# Reading an antibody interface on a Rieske domain protein, mutation by mutation

Our starting design is an antibody Fv, the paired variable domains of a heavy chain (HC) and a light chain (LC). Its target is a Rieske domain-containing protein from the Terrabacteria group, and modelling gives no reliable picture of how the two sit together.

Target sequence: MYMSVSRSTYRHRLSSEDVRKTRILITKDAWKLFPGPGERVALRIGARRFDAEIKSERCACVPPEHEHYHLICPALKGQSGFKNGALVVIAKDSDGGYRFVEERG

Starting design: VH: EVQLVQSGAEVKKPGESLKISCKGSGYISMFDAIGWVRQMPGKGLEWMGMIQPFFGTTRYSPSFQGQVTISADKSITTAYLQWSSLKASDTAMYYCARADFSDSQGALDPWGQGTLVTVSS VL: DIVMTQTPLSSPVTLGQPASISCRSSQSLLTTFGDTILSWLQQRPGQPPRLLIYKASNRASGVPDRFSGSGAGTDFTLKISRVEAEDVGVYYCMQSLQKPYTFGGGTKVEIK

Co-folded model of the target and the binder:
Amino acid sequence: MYMSVSRSTYRHRLSSEDVRKTRILITKDAWKLFPGPGERVALRIGARRFDAEIKSERCACVPPEHEHYHLICPALKGQSGFKNGALVVIAKDSDGGYRFVEERG
Amino acid sequence: EVQLVQSGAEVKKPGESLKISCKGSGYISMFDAIGWVRQMPGKGLEWMGMIQPFFGTTRYSPSFQGQVTISADKSITTAYLQWSSLKASDTAMYYCARADFSDSQGALDPWGQGTLVTVSS
Amino acid sequence: DIVMTQTPLSSPVTLGQPASISCRSSQSLLTTFGDTILSWLQQRPGQPPRLLIYKASNRASGVPDRFSGSGAGTDFTLKISRVEAEDVGVYYCMQSLQKPYTFGGGTKVEIK
Repeated sequence: MYMSVSRSTYRHRLSSEDVRKTRILITKDAWKLFPGPGERVALRIGARRFDAEIKSERCACVPPEHEHYHLICPALKGQSGFKNGALVVIAKDSDGGYRFVEERG
Repeated sequence: EVQLVQSGAEVKKPGESLKISCKGSGYISMFDAIGWVRQMPGKGLEWMGMIQPFFGTTRYSPSFQGQVTISADKSITTAYLQWSSLKASDTAMYYCARADFSDSQGALDPWGQGTLVTVSS
Repeated sequence: DIVMTQTPLSSPVTLGQPASISCRSSQSLLTTFGDTILSWLQQRPGQPPRLLIYKASNRASGVPDRFSGSGAGTDFTLKISRVEAEDVGVYYCMQSLQKPYTFGGGTKVEIK
């Protein structure tokens, strides 16, 4: 899946898997917007800040074996904008943190 | 199988610069990091820092921040550890190791064979 | 920084007998996602370290099943069920939950 990436934002349509596992797939074109796997970052949801982690996962679902890159944040569970098919925006702040923004519309 | 091969032993004088290398072979994920670990003679292990070459991310232990430079060459999967001015207290064995974030969440495997650096007047 | 404390400093064992090494962290190594980010390393004399155990209890590839890891939170144990001559060396615990990564002081296993 190909998604447009700006210098400071990542736009992504959530899948059922994203919601079920409480994670956001980061597509290859956006990997450099985020720090590498094993880094912990702050994710702002509304006025509050939560811990998030960048994690990779090896996958053999489609040959050849490859890796998936995810933003993991338990606080996303139950957020109104975190549902299957929702278009979300992750914006990078100047301090190196990130904001979860539901696309209105 | 992934292997890490380090540059050879070095004998230096205080004040000299030095750059040692760690070259990966075999499959190395673009998500992996290369860490550097110091072992002073007869002592335990000290984590110096790491680099994720694809992401350009470098992290240092506070004890080594400003004391060394960790870098990498993305085109040939080689990481480097560099001093601008060696001290006698830098005499140690220096290991590189891959931090695997795909399965083991930062466990260090494999390790290079080590580079012995001797700094004496 | 997370401080890692190993005991004992030295563990002389009779060949074929069990050995047990303890590691304690100054704070929990459990992630909010349920993983425990603790590794065990073996360093044989004159050799680089080698990964034995990751995520507290998972044996690395090629590591004999006489090695096992256990523990959660802040208390961890490495066990060797039957010590062999090749097991002589220094064993380290390491946390990679947060930077800087830190090691225990090491436990020397030797045959008496």

All structures and binding outcomes here are computational estimates, and none has been measured. Each trial mutates the best design so far, called the reference, and is compared with it. Binder residues are labelled HC or LC, and numbering runs sequentially along each chain instead of following an antibody scheme. The CDRs are the antibody's binding loops.

## Trial 1: HC Ser29Arg/Phe31Leu/Phe55Lys

The prediction for HC Ser29Arg/Phe31Leu/Phe55Lys: probably a worse binder. The mutations add positive charge and remove an aromatic ring in both CDR-H1 and CDR-H2. Neither this variant nor the start can be placed reliably on the target, so contacts cannot explain the difference. The start remains the reference.

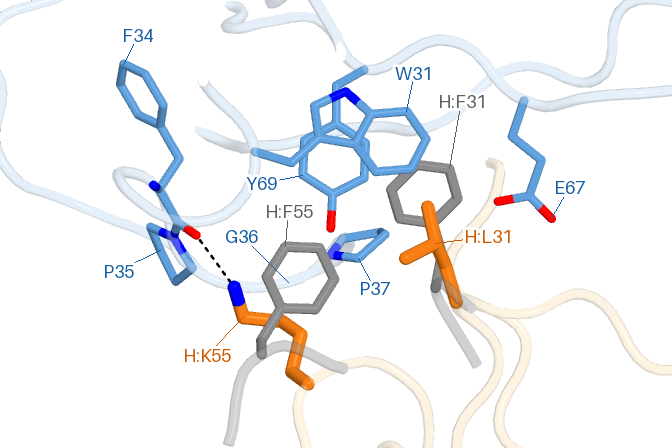
HC Phe31Leu/Phe55Lys near target Trp31, Pro37 and Tyr69, with old side chains in gray, new ones in orange and target residues in blue. The close-ups each come from a single predicted structure, whose polar contacts are dashed; the discussion ignores those that don't recur across predictions.

## Trial 2: HC Met30Tyr/Phe55Met

The predicted effect of HC Met30Tyr/Phe55Met on binding, judged against the reference, is a reduction. CDR-H1 trades a flexible side chain for a ring, while CDR-H2 does the opposite. Again there is no dependable complex to inspect, and both mutations are dropped.

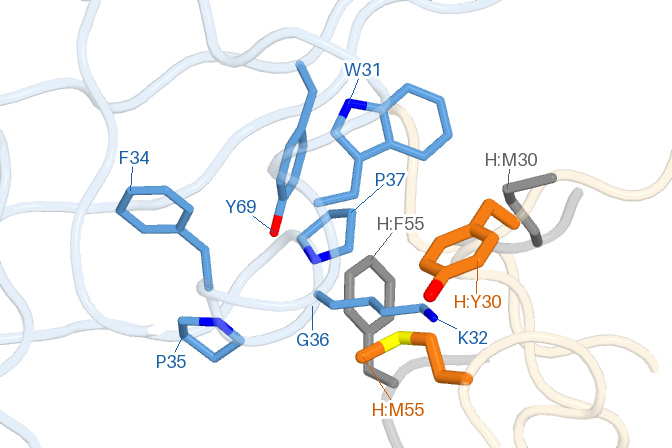
HC Met30Tyr/Phe55Met with target Trp31, Lys32, Pro37 and Tyr69.

## Trial 3: HC Asp103Thr

When it comes to HC Asp103Thr, predicted binding gets better. This CDR-H3 mutation replaces a negative charge with a small, neutral, branched side chain, and the antibody now takes up a defined position on the target.

The threonine only grazes target Arg58, so direct contact hardly explains the gain. It may instead favor a useful loop shape or relieve an awkwardly placed charge. This variant becomes the reference.

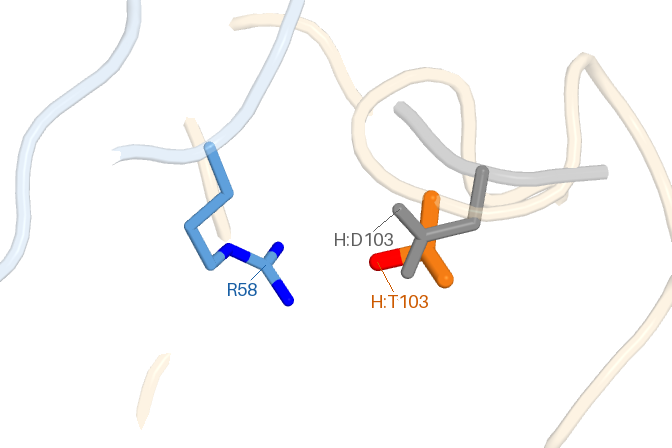
HC Asp103Thr beside target Arg58.

## Trial 4: HC Phe31Leu/Ser102Leu and LC Thr32Ser

As I read the prediction, HC Phe31Leu/Ser102Leu with LC Thr32Ser is a large loss for binding. In the reference, HC Phe31 nestles among target Trp31, Pro37, Ser56, Glu67 and Tyr69, and HC Ser102 in CDR-H3 lies against target Arg58. LC Thr32 in CDR-L1 hydrogen bonds to target Glu53 and touches target Pro74.

The variant has no clear placement and is dropped. Leucine may be a poor substitute for the broad, flat ring of HC Phe31, but any of the mutations could contribute.

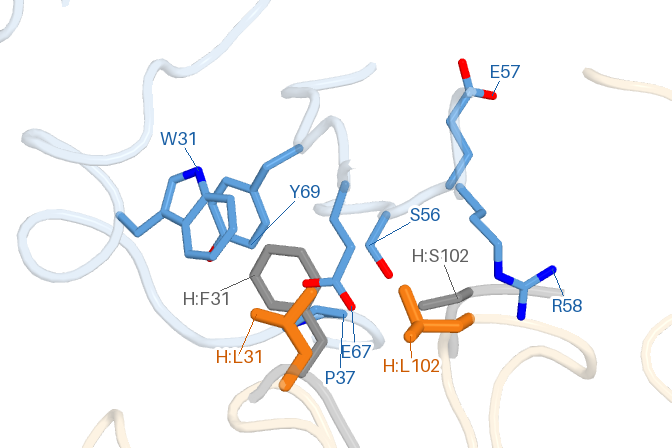
HC Phe31Leu/Ser102Leu with target Trp31, Pro37, Arg58 and Tyr69.

## Trial 5: HC Phe54Leu/Arg98Tyr

The computed verdict on HC Phe54Leu/Arg98Tyr: probably a worse binder. HC Phe54 in CDR-H2 rests against Trp31 and Lys32 in a target helix. Leucine still meets the tryptophan and makes a backbone hydrogen bond to the lysine. In CDR-H3, HC Arg98 has no steady target partner, and its replacement only brushes target Arg58.

The effects spread. HC Asp32 and HC Asp100 gain salt bridges to target Arg58, but HC Met30 leaves target Trp31, HC Phe101 loses its backbone hydrogen bond to target Ser56, and LC Asp35 loses its salt bridge to target Lys55. The new charge pairs apparently do not cover the cost, and the reference stands.

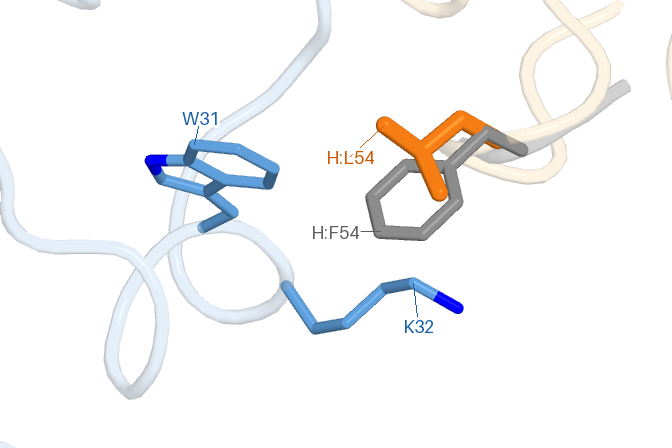
HC Phe54Leu beside target Trp31 and Lys32.

## Trial 6: HC Phe101Pro

Against the reference, the modelled effect of HC Phe101Pro is a large reduction in binding. This CDR-H3 residue lays its ring against Pro37 and Gly38 in a target loop, while its backbone hydrogen bonds to target Ser56. Proline lacks both the aromatic ring and the backbone NH, and it restricts the loop's shape. Any of these could explain why the complex becomes uncertain. Phenylalanine stays.

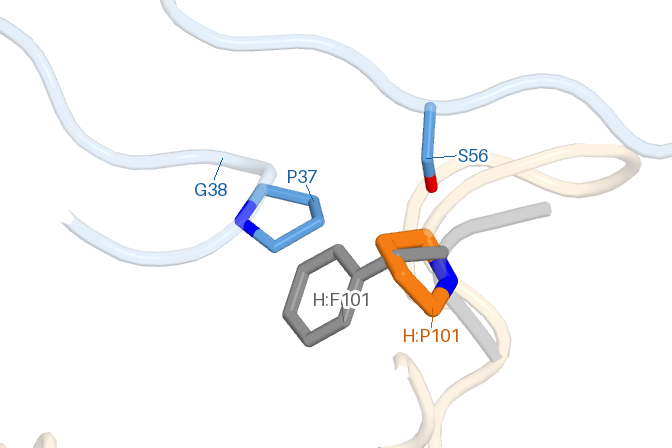
HC Phe101Pro with target Pro37, Gly38 and Ser56.

## Trial 7: HC Gln52Tyr and LC Thr32Ser

With HC Gln52Tyr and LC Thr32Ser, binding is predicted to get better. HC Gln52 in CDR-H2 touches target Gly36 and hydrogen bonds to the backbone of target Pro37. The larger tyrosine keeps those interactions, leans on target Pro37 and Glu39, and hydrogen bonds to that glutamate. Nearby, HC Thr57 gains a hydrogen bond to the backbone of target Pro35.

LC Ser32 keeps the threonine's hydrogen bond to target Glu53 and its contact with target Pro74, and exchanges packing against the glutamate for a backbone hydrogen bond. Either site could supply the gain, and both mutations enter the reference.

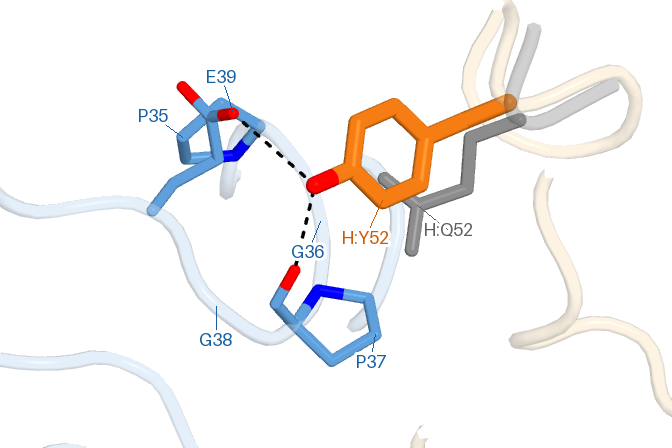
HC Gln52Tyr alongside the target stretch from Pro35 to Glu39.

## Trial 8: HC Phe54Lys/Thr57Val and LC Lys99Asn

The way I see it, HC Phe54Lys/Thr57Val with LC Lys99Asn is a heavy loss for predicted binding. A charged side chain replaces the ring against target Trp31 and Lys32, and valine has no hydroxyl to offer the backbone of target Pro35. LC Lys99 in CDR-L3 forms a salt bridge with target Glu39 and hydrogen bonds to the backbone of target Gly38, roles a short, neutral asparagine seems ill suited to fill.

No reliable complex emerges, and the causes cannot be separated. None of the mutations is kept.

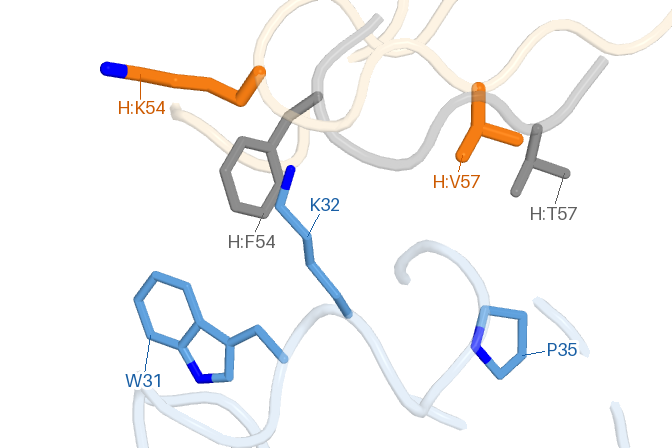
HC Phe54Lys/Thr57Val with target Trp31, Lys32 and Pro35.

## Trial 9: HC Thr103Asp

The prediction for HC Thr103Asp: probably a far worse binder. The threonine has no steady target contact in this reference, yet restoring aspartate leaves the antibody without a defined position. This mirrors trial 3 and suggests an indirect role, perhaps through the shape or charge of CDR-H3. Threonine stays.

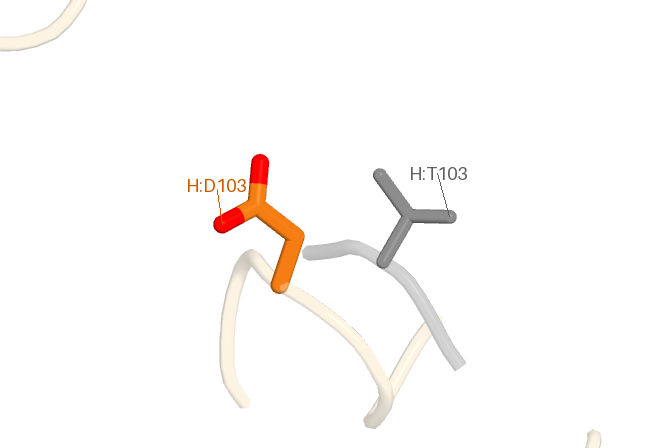
HC Thr103Asp, with no target residue close enough to be drawn.

## Trial 10: HC Ser29Arg and LC Asp35Tyr/Leu97Gln

The expected effect of HC Ser29Arg with LC Asp35Tyr/Leu97Gln is a steep reduction in binding. HC Ser29 lightly touches target Glu67, whereas arginine presses against target Arg58, bringing positive charges together. In CDR-L1, tyrosine gives up the salt bridge from LC Asp35 to target Lys55 and finds no steady partner.

In CDR-L3, LC Gln97 turns a glancing contact with target Arg40 into a backbone hydrogen bond. However, HC Gln105 comes away from target Lys55, and LC Ser32 loses a hydrogen bond to target Glu53 and its contact with target Pro74. Poorer charge matching is a plausible cause, and the reference is unchanged.

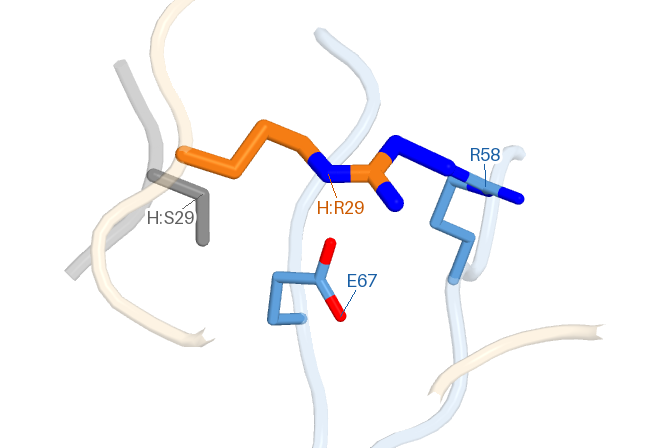
HC Ser29Arg with target Arg58 and Glu67.

## Trial 11: HC Met30Pro

When it comes to HC Met30Pro, predicted binding stays about where it was. Both side chains rest against target Trp31, suggesting that a compact nonpolar residue is enough at this CDR-H1 position. HC Ser102 loses its backbone hydrogen bond with target Arg58, at no clear net cost. The reference keeps methionine.

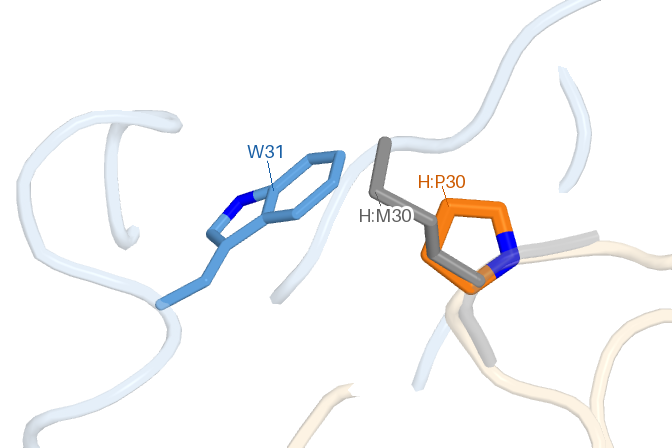
HC Met30Pro beside target Trp31.

## Trial 12: HC Met30Pro/Tyr52Gln/Asp100Asn

I read HC Met30Pro/Tyr52Gln/Asp100Asn as a gain for modelled binding. Proline maintains contact with target Trp31. Returning to glutamine preserves the contact with target Gly36 and the hydrogen bond to target Pro37, but gives up tyrosine's extra interactions. In CDR-H3, neither HC Asp100 nor the asparagine steadily touches the target.

Elsewhere, HC Phe31 reaches target His68, LC Phe33 reaches target Ile54, and HC Gln105 exchanges contact with target Lys55 for a hydrogen bond to the backbone of target Ser56. HC Thr57 loses its bond to target Pro35. Removing another negative charge from CDR-H3 may help the loops settle, though that mutation is not tested alone. All three are carried forward.

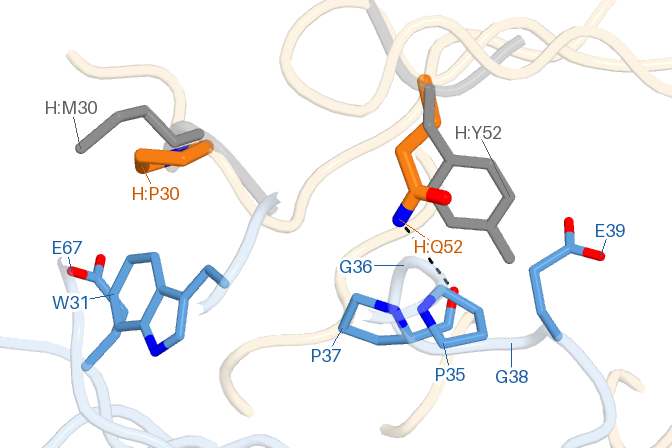
HC Met30Pro/Tyr52Gln with target Trp31, Gly36, Pro37 and Glu39.

## Trial 13: HC Tyr27Phe

The computed verdict on HC Tyr27Phe: probably a much worse binder. This CDR-H1 mutation removes only a hydroxyl. The ring still lies against target Arg58, but the hydrogen bond to target Glu67 disappears.

HC Phe31 also leaves target His68, and HC Ser102 and HC Gln105 lose their hydrogen bonds to the target backbone. A salt bridge gained between LC Asp35 and target Lys55 does not appear to compensate. The hydroxyl seems to help align the surrounding interface, and tyrosine stays.

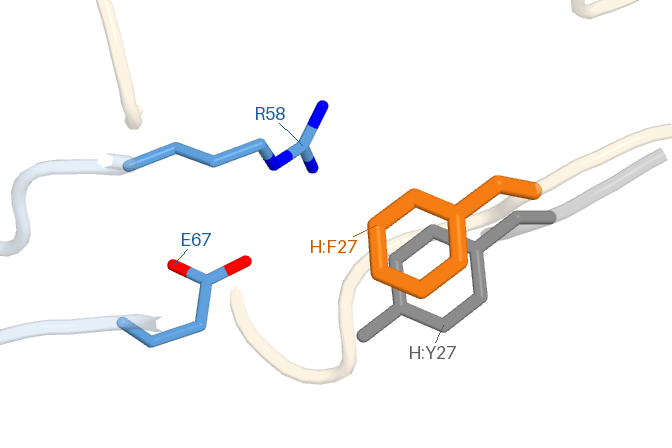
HC Tyr27Phe with target Arg58 and Glu67.

## Trial 14: HC Phe31Thr/Thr57Lys/Gln105Asn

Judged against the reference, HC Phe31Thr/Thr57Lys/Gln105Asn sharply reduces predicted binding. Threonine is probably too small to span the surface HC Phe31 covers, including target Trp31, His68 and Tyr69. Asparagine may fall short of target Ser56, which HC Gln105 reaches. HC Thr57 skims target Glu39, so lysine might find a partner there, but the complex is too uncertain to tell. The set is dropped.

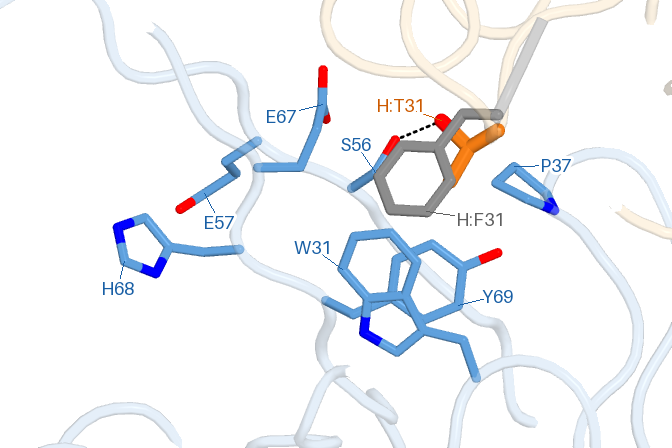
HC Phe31Thr among target Trp31, Pro37, Ser56, Glu67, His68 and Tyr69.

## Trial 15: HC Phe55His/Ser102Arg

With HC Phe55His/Ser102Arg, binding is expected to get far worse. HC Phe55 covers a largely nonpolar patch formed by target Trp31, Pro35, Gly36, Pro37 and Tyr69, which may suit the more polar histidine poorly. HC Ser102 pairs backbone to backbone with target Arg58, where another arginine risks repulsion. The variant cannot be placed reliably, so both explanations are tentative. The reference holds.

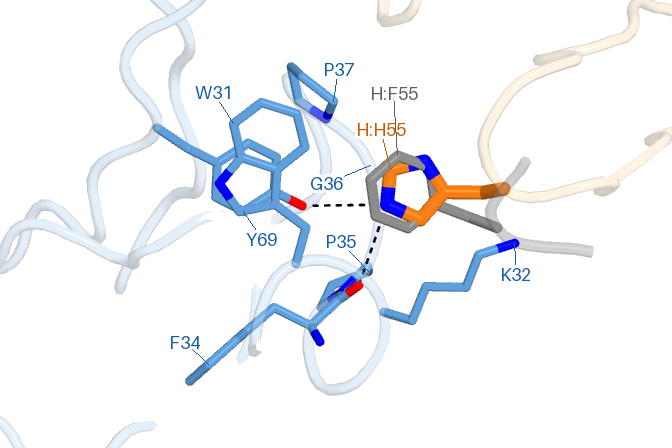
HC Phe55His with target Trp31, Pro35, Gly36, Pro37 and Tyr69.

## Trial 16: HC Gln52Tyr/Phe55Tyr and LC Tyr101Phe

As I see it, HC Gln52Tyr/Phe55Tyr with LC Tyr101Phe is a major loss for computed binding. The antibody no longer has a clear position. HC Tyr52 fit beside the target loop in trial 7, so suspicion falls more on the hydroxyl that HC Tyr55 brings to the nonpolar patch. Still, the background has changed, and LC Tyr101 could support CDR-L3 despite having no steady target contact. Nothing is carried forward.

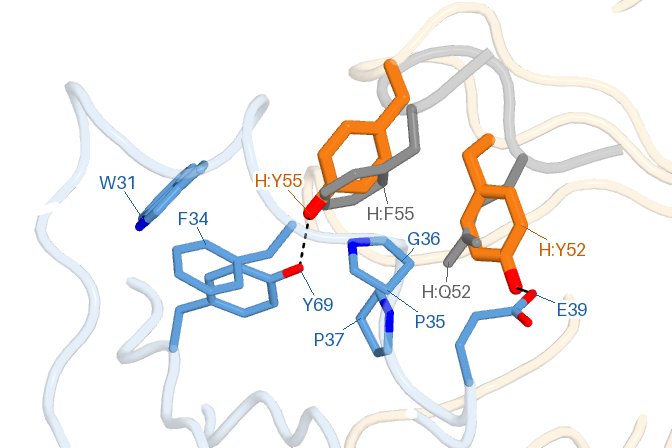
HC Gln52Tyr/Phe55Tyr with target Trp31, Pro37, Glu39 and Tyr69.

## Trial 17: HC Phe101Val

The prediction for HC Phe101Val: probably a far weaker binder. Unlike proline, valine has an ordinary backbone that could still hydrogen bond to target Ser56, yet the complex again becomes uncertain. Both substitutions remove the aromatic ring from target Pro37 and Gly38, making lost packing the simplest shared explanation. Phenylalanine stays.

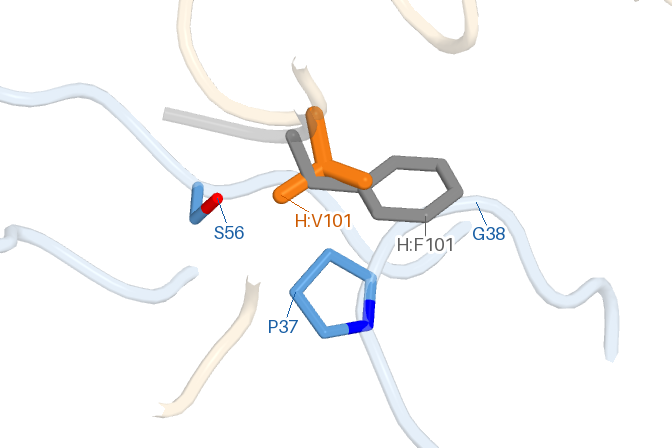
HC Phe101Val with target Pro37, Gly38 and Ser56.

## Trial 18: HC Tyr27Trp/Phe55Asn and LC Thr31Lys

The modelled effect of HC Tyr27Trp/Phe55Asn with LC Thr31Lys is a large reduction in binding. Tryptophan lacks the hydroxyl that bonds to target Glu67, and asparagine offers a small polar group to the patch around target Pro37. In CDR-L1, LC Thr31 has only a faint contact with target Glu53. With no dependable placement for the variant, the lysine's role is unclear. The reference is retained.

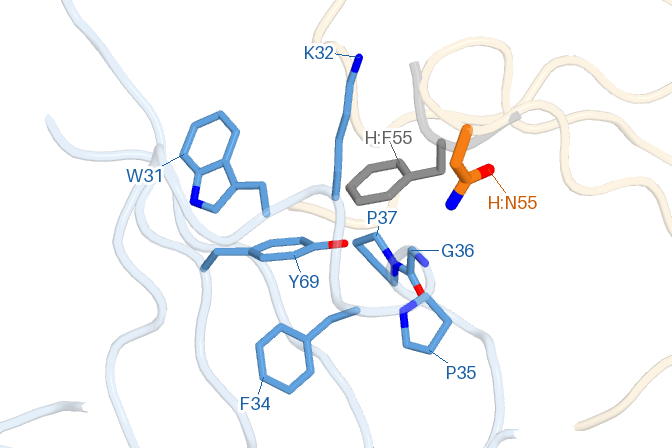
HC Phe55Asn with target Trp31, Pro35, Gly36, Pro37 and Tyr69.

## The best design

The variant from trial 12 ranks highest, with a confidently modelled interface and far better predicted binding than the start. It carries HC Met30Pro/Asp100Asn/Asp103Thr and LC Thr32Ser.

Final design: VH: EVQLVQSGAEVKKPGESLKISCKGSGYISPFDAIGWVRQMPGKGLEWMGMIQPFFGTTRYSPSFQGQVTISADKSITTAYLQWSSLKASDTAMYYCARANFSTSQGALDPWGQGTLVTVSS VL: DIVMTQTPLSSPVTLGQPASISCRSSQSLLTSFGDTILSWLQQRPGQPPRLLIYKASNRASGVPDRFSGSGAGTDFTLKISRVEAEDVGVYYCMQSLQKPYTFGGGTKVEIK

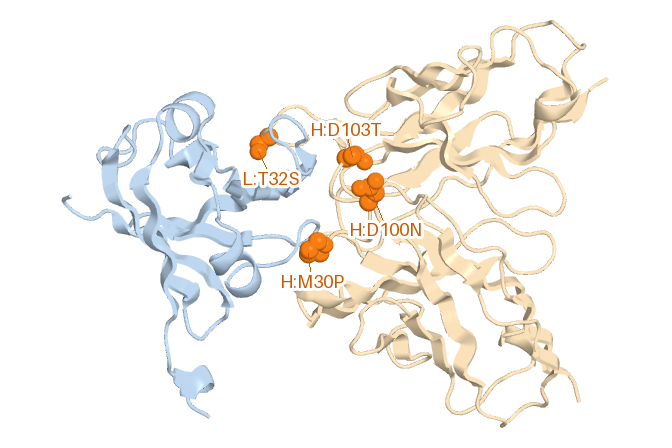
The whole final complex, with the target in pale blue, the binder in pale orange and side chains that differ from the start as orange spheres.

## What this target wants from a binder

The predictions favor aromatic rings around target Trp31, Tyr69 and the loop from Pro35 to Gly38, supplied by HC Phe31, Phe54, Phe55 and Phe101. Flat rings suit the exposed faces of tryptophan, proline and glycine. The evidence is cleanest for HC Phe101, since the others change only alongside further mutations. At the edge, HC position 30 accepts methionine or proline.

They also favor well-placed polar groups, most clearly the hydroxyl of HC Tyr27 facing target Glu67. HC Ser102 and HC Gln105 hydrogen bond to a target strand's backbone, while glutamine or tyrosine at HC position 52 can bond to target Pro37. HC Arg59 and LC Lys99 form salt bridges with target Glu39. LC Ser32 bonds to target Glu53, and neighboring LC Phe33 covers target Ile54, Lys55 and Ile72.

Behind the contacts, the predictions prefer threonine to aspartate at HC position 103 and, less certainly, asparagine at HC position 100. They argue against shrinking the central rings or making them more polar, removing the HC Tyr27 hydroxyl, and, more tentatively, adding positive charge beside target Arg58.